Student: The target is the ribonuclease VapC from Phycicoccus sp., with this sequence: MTSIVVDTSAVMAIVRAEPGAEWLSRQLRDSDHRLMSSATGLELGIVLESRTTTLTALDAIRSLQIELAPFDEEQFELGLRAWRMYGRGRHPASLNYGDCFTYALAKITGHAILCVGNDFARADLPVLTPPQT

The starting binder is a nanobody: QVQLVESGGGLVQPGGRLRLSCAASGFTSSILLMQWYRQSPGTERELVAAINMGNGRTDYGDSVKGRFTISRDNAKTTVYLEMNSLKPEDTATYYCSAFSQRWVYWGRGTQVTVSS

Backbone model:
């Protein structure tokens, strides 16, 4: 059984067919559970629906079979600690506000993060990101 | 086997028009979204047009609004891209994609070249 935490960047890359979208889709298909913080889900909705009218966040989440996990106080504490250690202006990982939700869920569950870019990899968590060519 | 087959590309003069087709076959789940993307050498893929296969809502890239129209034929599981008033900057490989349960499928692409 393979479980992953899905960041907004992965969903956006898939939906917009950015470089690596096929690779990212294979990781989703090959996983047994796909988790996303409910806070990350809201971020996804804002980003996606600001750019298009053809697909809602719920459509994407349901079609990709992503399970939303509630954001809670423990995750708040983990996210704030992550920002203190790896945040923008503090560390090369340069985590932003939205990254902290994904980080916190990945930290509490112990699962790798499906994402695009290097921010999470420069912190202390395992990542799944498209290989460069 | 799931397939997306693009057709209709070619060489056309500026101001000309083309119609691209993307035929989808072998899908066991309903297709939520079909899209056209394009890519020129040295650039990133760019969304051209999208259509929700369930409700018919469409969206377009800013550079093609008013010139390109996406449409669907659900009976044939096919989408079309009508391209009018073509410009040299529309020169690219055009890819069809289909978003179906947990998987994005891609066609092999069809070349469109706009040149005098």
């Amino acid at each position: 059984m393979t479980s992953i935490v899905v960041d907004t960047s992965a969903v956006m890359a898939i939906v917009r067919a950015e470089p690596g979208a096929e690779w990212l889709s294979r990781q989703l298909r090959d996983s047994d559970h796909r988790l996303m913080s409910s806070a990350t889900g809201l971020e996804l909705g804002i980003v996606l629906e600001s750019r298009t009218t053809t697909l809602t966040a719920l459509d994407a989440i349901r079609s990709l079979q992503i399970e939303l996990a509630p954001f809670d106080e423990e995750q708040f504490e983990l996210g704030l600690r992550a920002w203190r250690m790896y945040g923008r202006g503090r560390h090369p990982a340069s985590l932003n506000y939205g990254d902290c939700f994904t980080y916190a869920l990945a930290k509490i569950t112990g699962h790798a993060i499906l994402c695009v870019g290097n921010d999470f990899a420069r912190a202390d968590l395992p990542v799944l990101t498209p290989p460069q060519t | 086997q799931v397939q997306l087959v693009e057709s209709g590309g070619g060489l056309v003069q500026p101001g000309g028009r083309l119609r691209l087709s993307c035929a989808a076959s072998g899908f066991t789940s309903s297709i939520l979204l079909m899209q056209w993307y394009r890519q020129s050498p040295g650039t990133e893929r760019e969304l051209v047009a999208a259509i929700n296969m369930g409700n018919g809502r469409t969206d377009y890239g800013d550079s093609v609004k008013g010139r390109f129209t996406i449409s669907r034929d659900n009976a044939k599981t096919t989408v079309y891209l009508e391209m009018n008033s073509l410009k040299p900057e529309d020169t690219a490989t055009y890819y069809c994609s289909a978003f179906s349960q947990r998987w994005v499928y891609w066609g092999r692409g069809t070349q469109v070249t706009v040149s005098s």

How does it sit on the target?

Tutor: The structures and the effects on binding are all computational predictions, not measured by experiment. Numbering runs sequentially along each chain, with no antibody scheme.

In the binder's CDR3 loop, Phe99 rests on target Ser63 and Leu64, Arg102 lies against Arg34, Leu64 and Gln65, and Trp103 covers Ser25, Arg26 and Arg29. CDR2 meets the target loop from Thr52 to Thr54, while CDR1's Leu32 touches target Leu55 and Asp59. Framework residues Tyr37 and Trp106 meet target Ala17.

Student: What does Asn52Glu + Arg102Tyr do to the binder?

Tutor: The variant ranks worse, so the starting design remains the baseline. Originally, Asn52 hydrogen-bonds to the backbone of target Thr54, and Arg102 to target Ser63 and Gln65. The variant has no reliable pose, so its contacts cannot tell us which mutation is responsible.

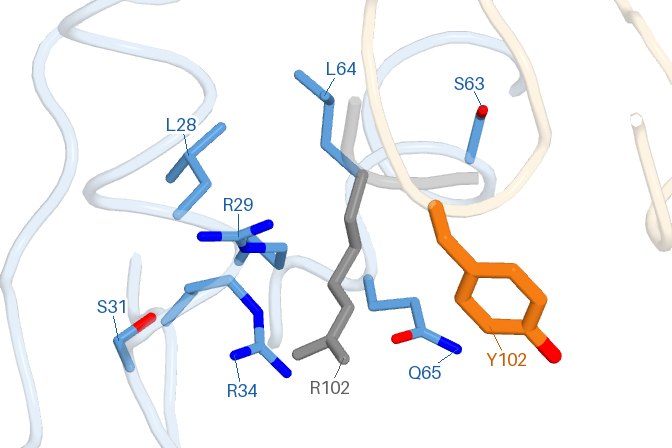
Arg102Tyr is overlaid on the starting pose near target Arg34, Leu64 and Gln65, with the old side chain gray, the new one orange and target residues blue. Throughout, dashed lines are the polar contacts of just the one model drawn; the discussion ignores those that don't recur across predictions.

Student: What about Gln101Gly in CDR3?

Tutor: Computed binding goes down. Gln101 only grazes target Ser63 and Gln65, and the variant cannot be placed with confidence, so the contacts offer no explanation.

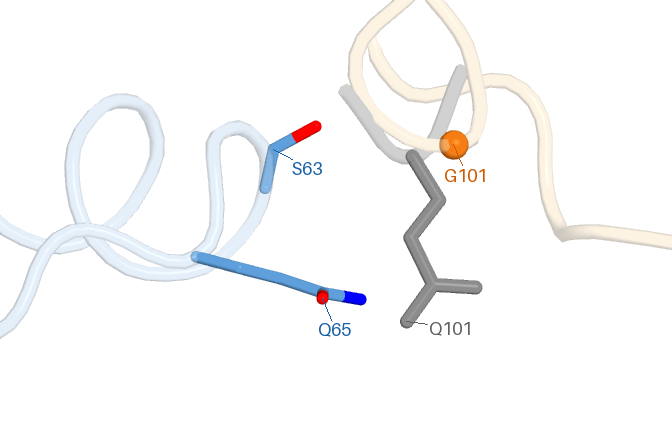
Gln101Gly is shown beside target Ser63 and Gln65.

Student: And Ala50Ser + Arg102Thr?

Tutor: The predicted effect is negative. Ala50 in CDR2 hardly reaches target Thr54, whereas Arg102 lies along Leu64 and Gln65. Threonine may be too short to replace it, but with paired mutations and an uncertain pose, that is conjecture.

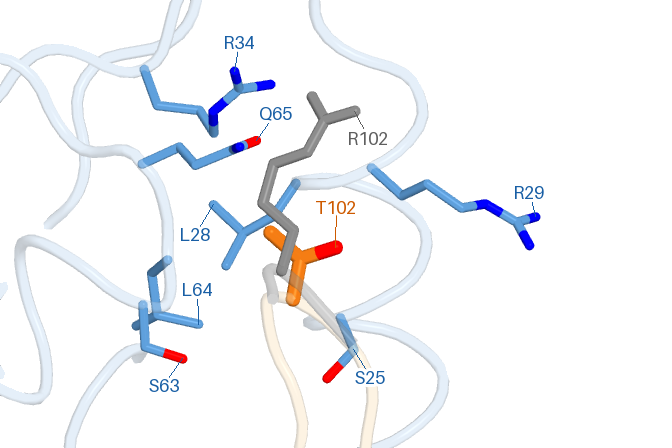
Arg102Thr is shown with target Arg34, Ser63, Leu64 and Gln65.

Student: How does Asn52Gly fare?

Tutor: It ranks better and becomes the baseline. Glycine gives up the hydrogen bond to the backbone of target Thr54, but binder Asn55 gains one to the backbone of Thr53. Removing the side chain may let CDR2 settle more comfortably against this target loop.

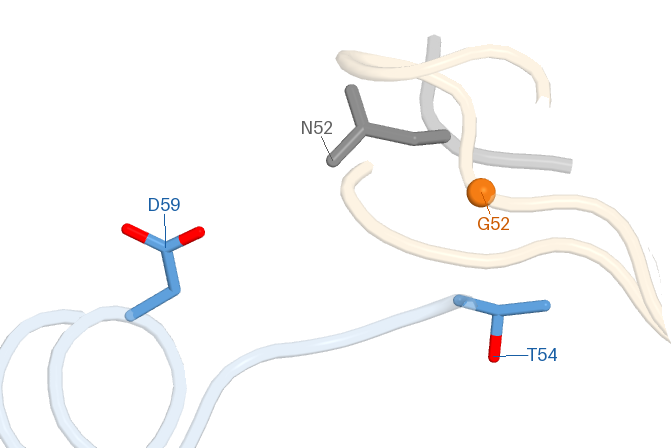
Asn52Gly is shown near target Thr54 and Asp59.

Student: What happens with Trp103Tyr?

Tutor: Computed binding is about unchanged, and tryptophan stays. Tyrosine still covers target Ser25, Arg26 and Arg29, though it misses Glu22, which tryptophan reaches in this baseline. Either aromatic ring seems adequate for this helix face.

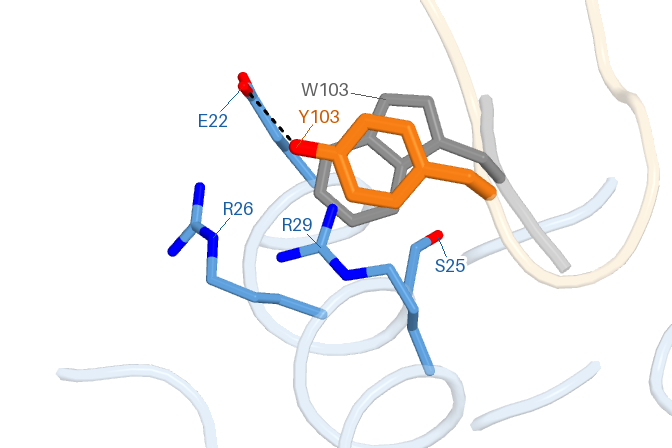
Trp103Tyr is shown against target Glu22, Ser25, Arg26 and Arg29.

Student: And Arg102Tyr by itself, with Gly52 in place?

Tutor: It is predicted to strengthen binding greatly, and it joins the baseline. Arginine puts a positive charge close to target Arg34. Tyrosine removes that charge, keeps the contacts with target Leu64 and Gln65, and adds packing against Leu28 and Arg29 plus a backbone hydrogen bond to Ser25.

Less repulsion and fuller packing probably outweigh the contacts lost elsewhere, at target Ile14, Val15 and Ala17. This design differs from the earlier Tyr102 variant only at binder position 52, which points to Glu52 as a liability there.

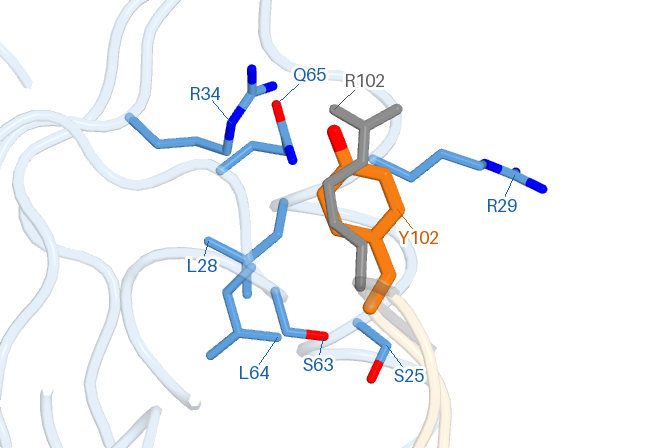
Arg102Tyr is shown among target Ser25, Leu28, Arg29, Arg34 and Leu64.

Student: What does Gln101Gly + Val104Ile do?

Tutor: Computed binding goes up, and both mutations are carried forward. Gly101 preserves the backbone hydrogen bond to target Ser63. Valine only brushes target Ile14 and Ala17, while the larger isoleucine rests on Ala17. Binder Tyr102 also gains a hydrogen bond to Gln65, and Trp103 reaches Glu22.

Neither mutation can take the credit alone. Gln101Gly ranks worse in the starting design, but its neighbors here are different.

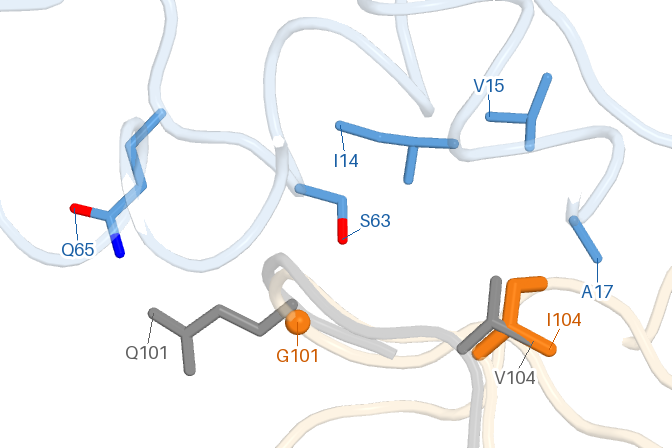
Gln101Gly + Val104Ile is shown with target Ile14, Ala17, Ser63 and Gln65.

Student: How about Tyr102Met?

Tutor: That is predicted to weaken binding. Methionine still touches target Leu28, Arg29, Leu64 and Gln65, but the hydrogen bond to Gln65 disappears, and binder Trp103 loses contact with Glu22, Ser25 and Arg26. The flexible chain may support the neighboring tryptophan less well.

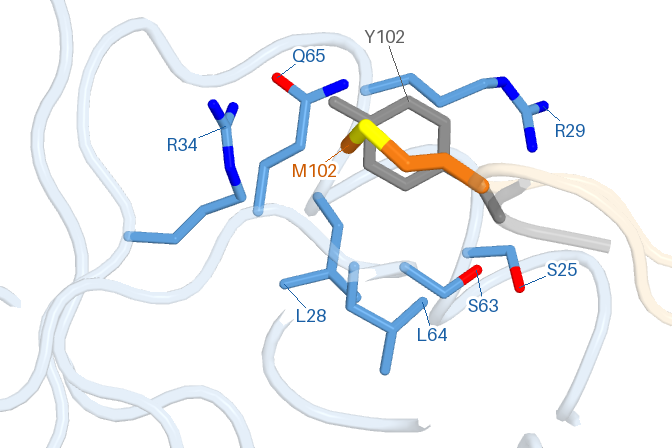
Tyr102Met is shown among target Leu28, Arg29, Arg34, Leu64 and Gln65.

Student: What is the effect of Phe99Leu?

Tutor: It ranks far worse. The phenylalanine ring spans target Val15, Leu55, Ser63 and Leu64, a largely hydrophobic patch. Leucine only skims Ile14, Val15 and Leu55. Being nonpolar is apparently insufficient here without the breadth to fill the space.

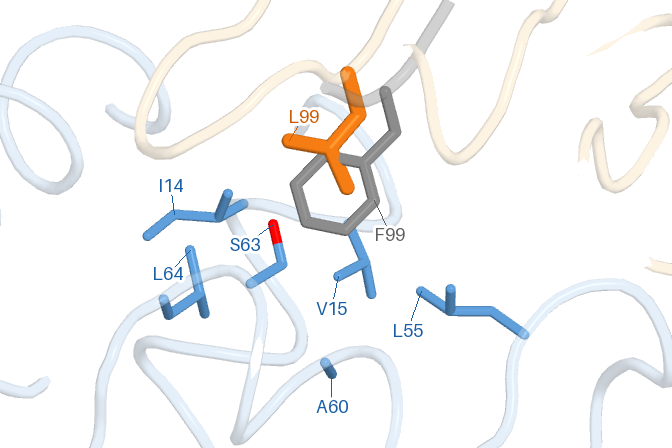
Phe99Leu is shown with target Val15, Leu55, Ser63 and Leu64.

Student: And the reversal, Tyr102Arg?

Tutor: Computed binding drops sharply. Arginine keeps a hydrogen bond to target Gln65, but loses Leu28 and the backbone bond to Ser25, and again brings positive charge near Arg34. A new salt bridge between binder Arg45 and target Glu22 evidently cannot compensate.

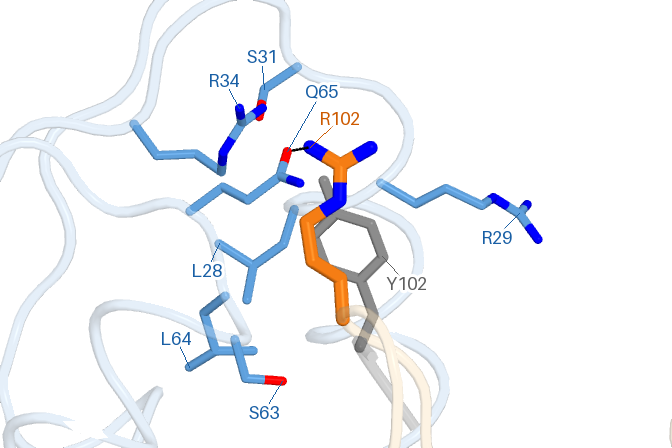
Tyr102Arg is shown near target Leu28, Arg29, Arg34 and Gln65.

Student: Back in CDR2, what does Gly52Pro do?

Tutor: The predicted effect is strongly negative. Proline makes more contact with target Thr54 than glycine does, but binder Asn55 loses its hydrogen bond to target Thr53, and binder Asp59 loses its bond to target Thr52. Although other contacts appear, proline's restricted backbone may force a less suitable loop shape.

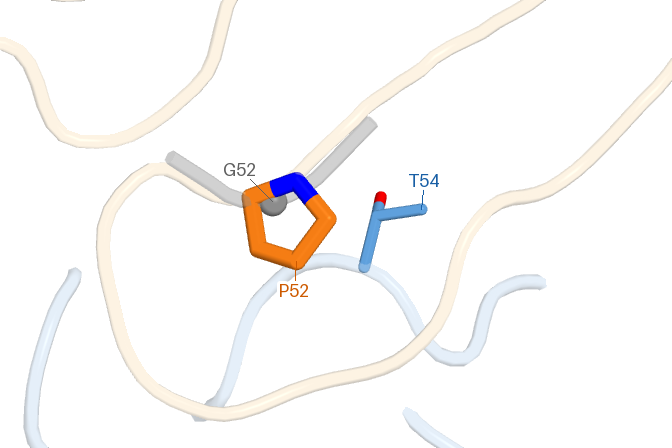
Gly52Pro is shown beside target Thr54.

Student: And Thr58Ala, in the same loop?

Tutor: It ranks about the same and is not kept. Both residues sit at the fringe of target Thr53 and Thr54, so the threonine side chain seems to contribute little. Binder Asp59 gains contacts with Thr53, without a clear benefit.

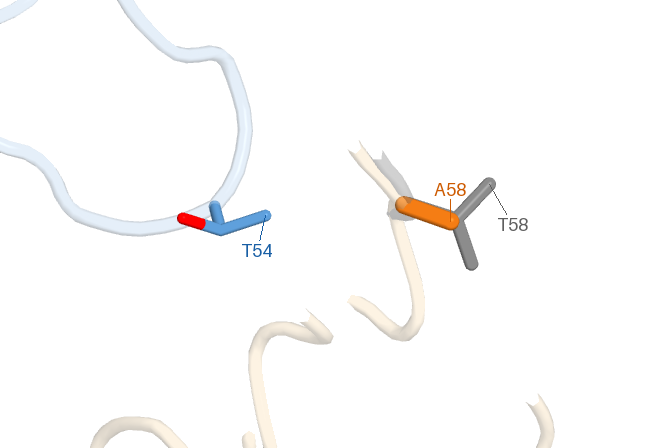
Thr58Ala is shown near target Thr54.

Student: What comes of Arg57Lys + Tyr102Leu?

Tutor: The predicted effect is roughly neutral, so the baseline stands. In CDR2, lysine lies against target Thr53 as arginine does. Leucine retains the packing with target Leu28, Arg29, Leu64 and Gln65, without the hydrogen bond to Gln65. At least in this pairing, position 102 can do without an aromatic ring.

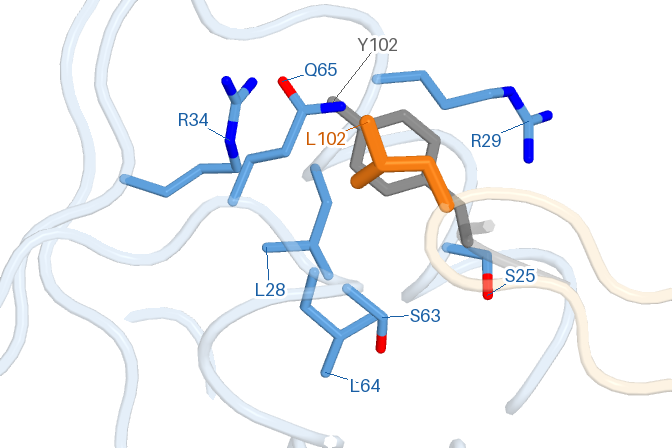
Tyr102Leu is shown among target Leu28, Arg29, Leu64 and Gln65.

Student: How does Leu33Tyr + Ile104Leu compare?

Tutor: It is predicted to diminish binding greatly. Leu33 in CDR1 scarcely meets the target, whereas tyrosine contacts target Leu55 and hydrogen-bonds to the backbone of Val15. Leu104 keeps the contact with Ala17. Meanwhile, binder Phe99 loses its hold on Leu55 and Ser63. The new ring may be crowding Phe99, though the two mutations cannot be separated.

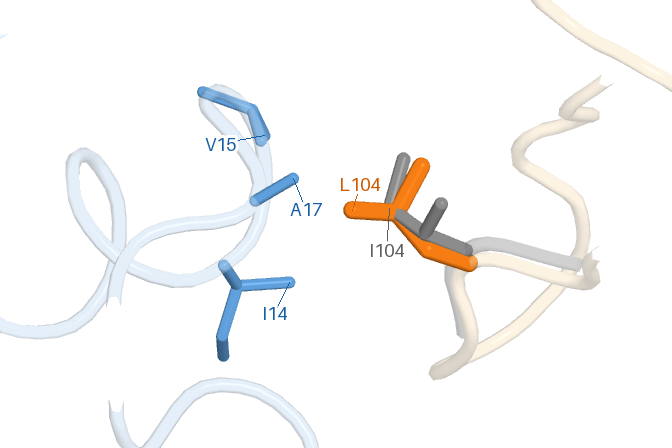
Ile104Leu is shown with target Ile14, Val15 and Ala17.

Student: What about Ile51Val + Tyr102Phe?

Tutor: Computed binding holds about level, and neither is adopted. Binder position 51 is marginal to target Thr54 either way. Phenylalanine preserves tyrosine's packing and the backbone bond to target Ser25, but has no hydroxyl and makes no hydrogen bond to Gln65. Together with the leucine variant, this suggests that bond is dispensable.

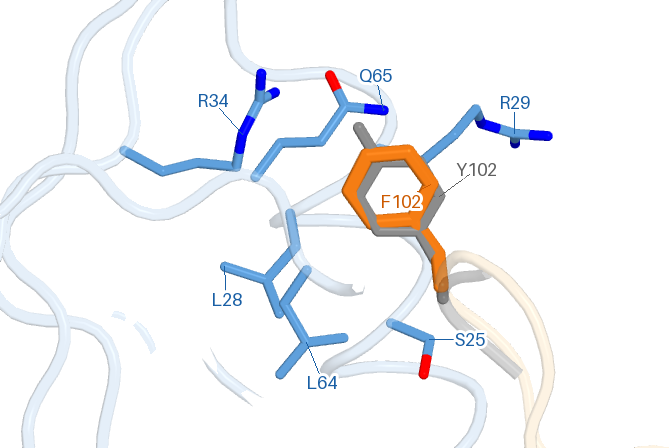
Tyr102Phe is shown among target Ser25, Leu28, Arg29, Leu64 and Gln65.

Student: And Phe99Met + Ser100Gln?

Tutor: This pair ranks worse. Methionine reaches target Val15 and Leu64 but misses Leu55 and Ser63. Ser100 lightly touches target Ser63, while glutamine finds no lasting partner. Poorer coverage at position 99 would fit the Phe99Leu result, although Gln100 may contribute.

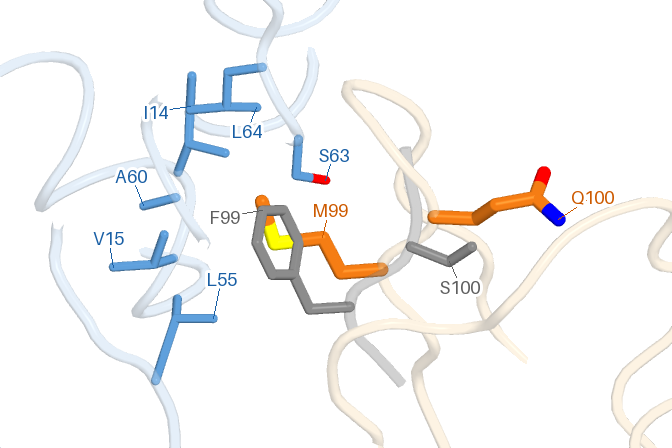
Phe99Met + Ser100Gln is shown with target Val15, Leu55, Ser63 and Leu64.

Student: What does Tyr102Gly do?

Tutor: Computed binding falls steeply. Glycine hydrogen-bonds through its backbone to target Ser63, but the packing against Leu28, Arg29, Leu64 and Gln65 is gone. Since glycine is also uncharged, tyrosine's advantage probably involves filling this site as well as avoiding repulsion.

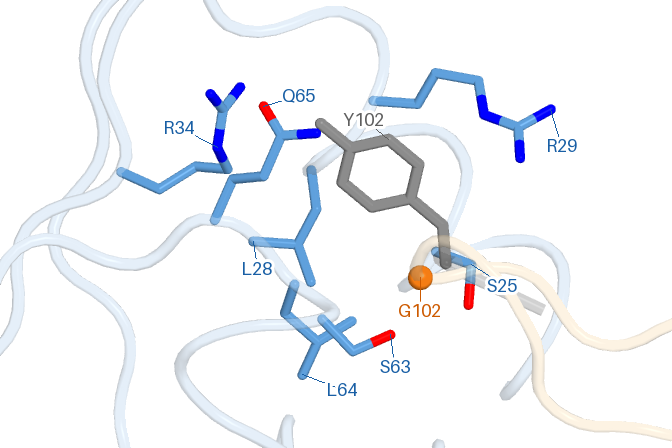
Tyr102Gly is shown near target Leu28, Arg29, Ser63, Leu64 and Gln65.

Student: How does Gly101Lys fare?

Tutor: It ranks far worse. Lysine keeps the backbone bond to target Ser63 and leans on Gln65, which loses its hydrogen bond with binder Tyr102. Other variants lose that bond harmlessly, so the contacts do not explain so large a drop. Added positive charge near an arginine-bearing surface is one possibility.

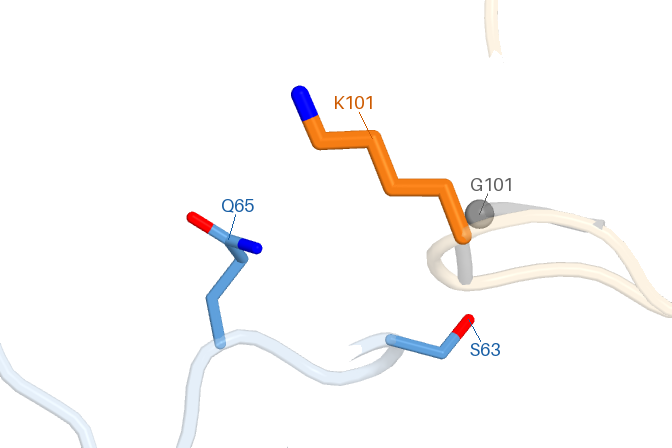
Gly101Lys is shown beside target Ser63 and Gln65.

Student: Which design comes out best overall?

Tutor: The one carrying Asn52Gly + Gln101Gly + Arg102Tyr + Val104Ile. It ranks far better than the start, and its interface is predicted with confidence. Its sequence is: QVQLVESGGGLVQPGGRLRLSCAASGFTSSILLMQWYRQSPGTERELVAAIGMGNGRTDYGDSVKGRFTISRDNAKTTVYLEMNSLKPEDTATYYCSAFSGYWIYWGRGTQVTVSS

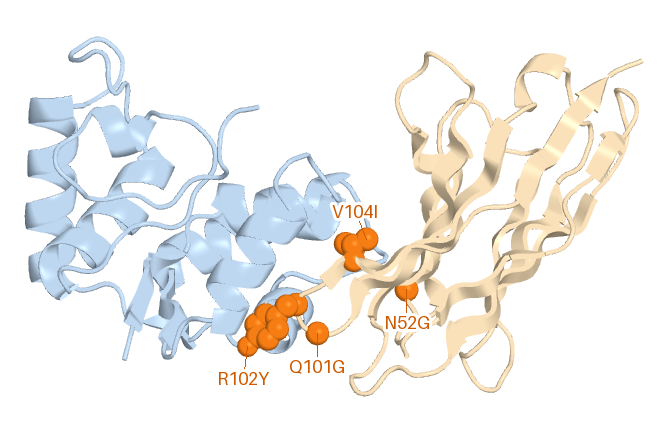
The whole final complex is shown with the target pale blue, the binder pale orange and the side chains that differ from the start as orange spheres.

Student: So what does this target want from a binder?

Tutor: The predictions favor an interface carried by well-fitting hydrophobic side chains in CDR3. Binder position 99 does best with phenylalanine across target Val15, Leu55 and Leu64. Position 102 favors a bulky, uncharged residue against target Leu28, Arg29 and Leu64: tyrosine, with phenylalanine and leucine comparable in their paired variants. Position 103 accepts tryptophan or tyrosine, and Gly101 with Ile104 is favored as a pair. In CDR2, glycine is preferred at 52, with binder Asn55 and Asp59 hydrogen-bonding to the target's threonine loop.

The predictions argue against arginine, glycine or methionine at 102, lysine at 101, proline and probably glutamate at 52, and mutations that reduce Phe99's coverage of its patch, even when they add contacts elsewhere.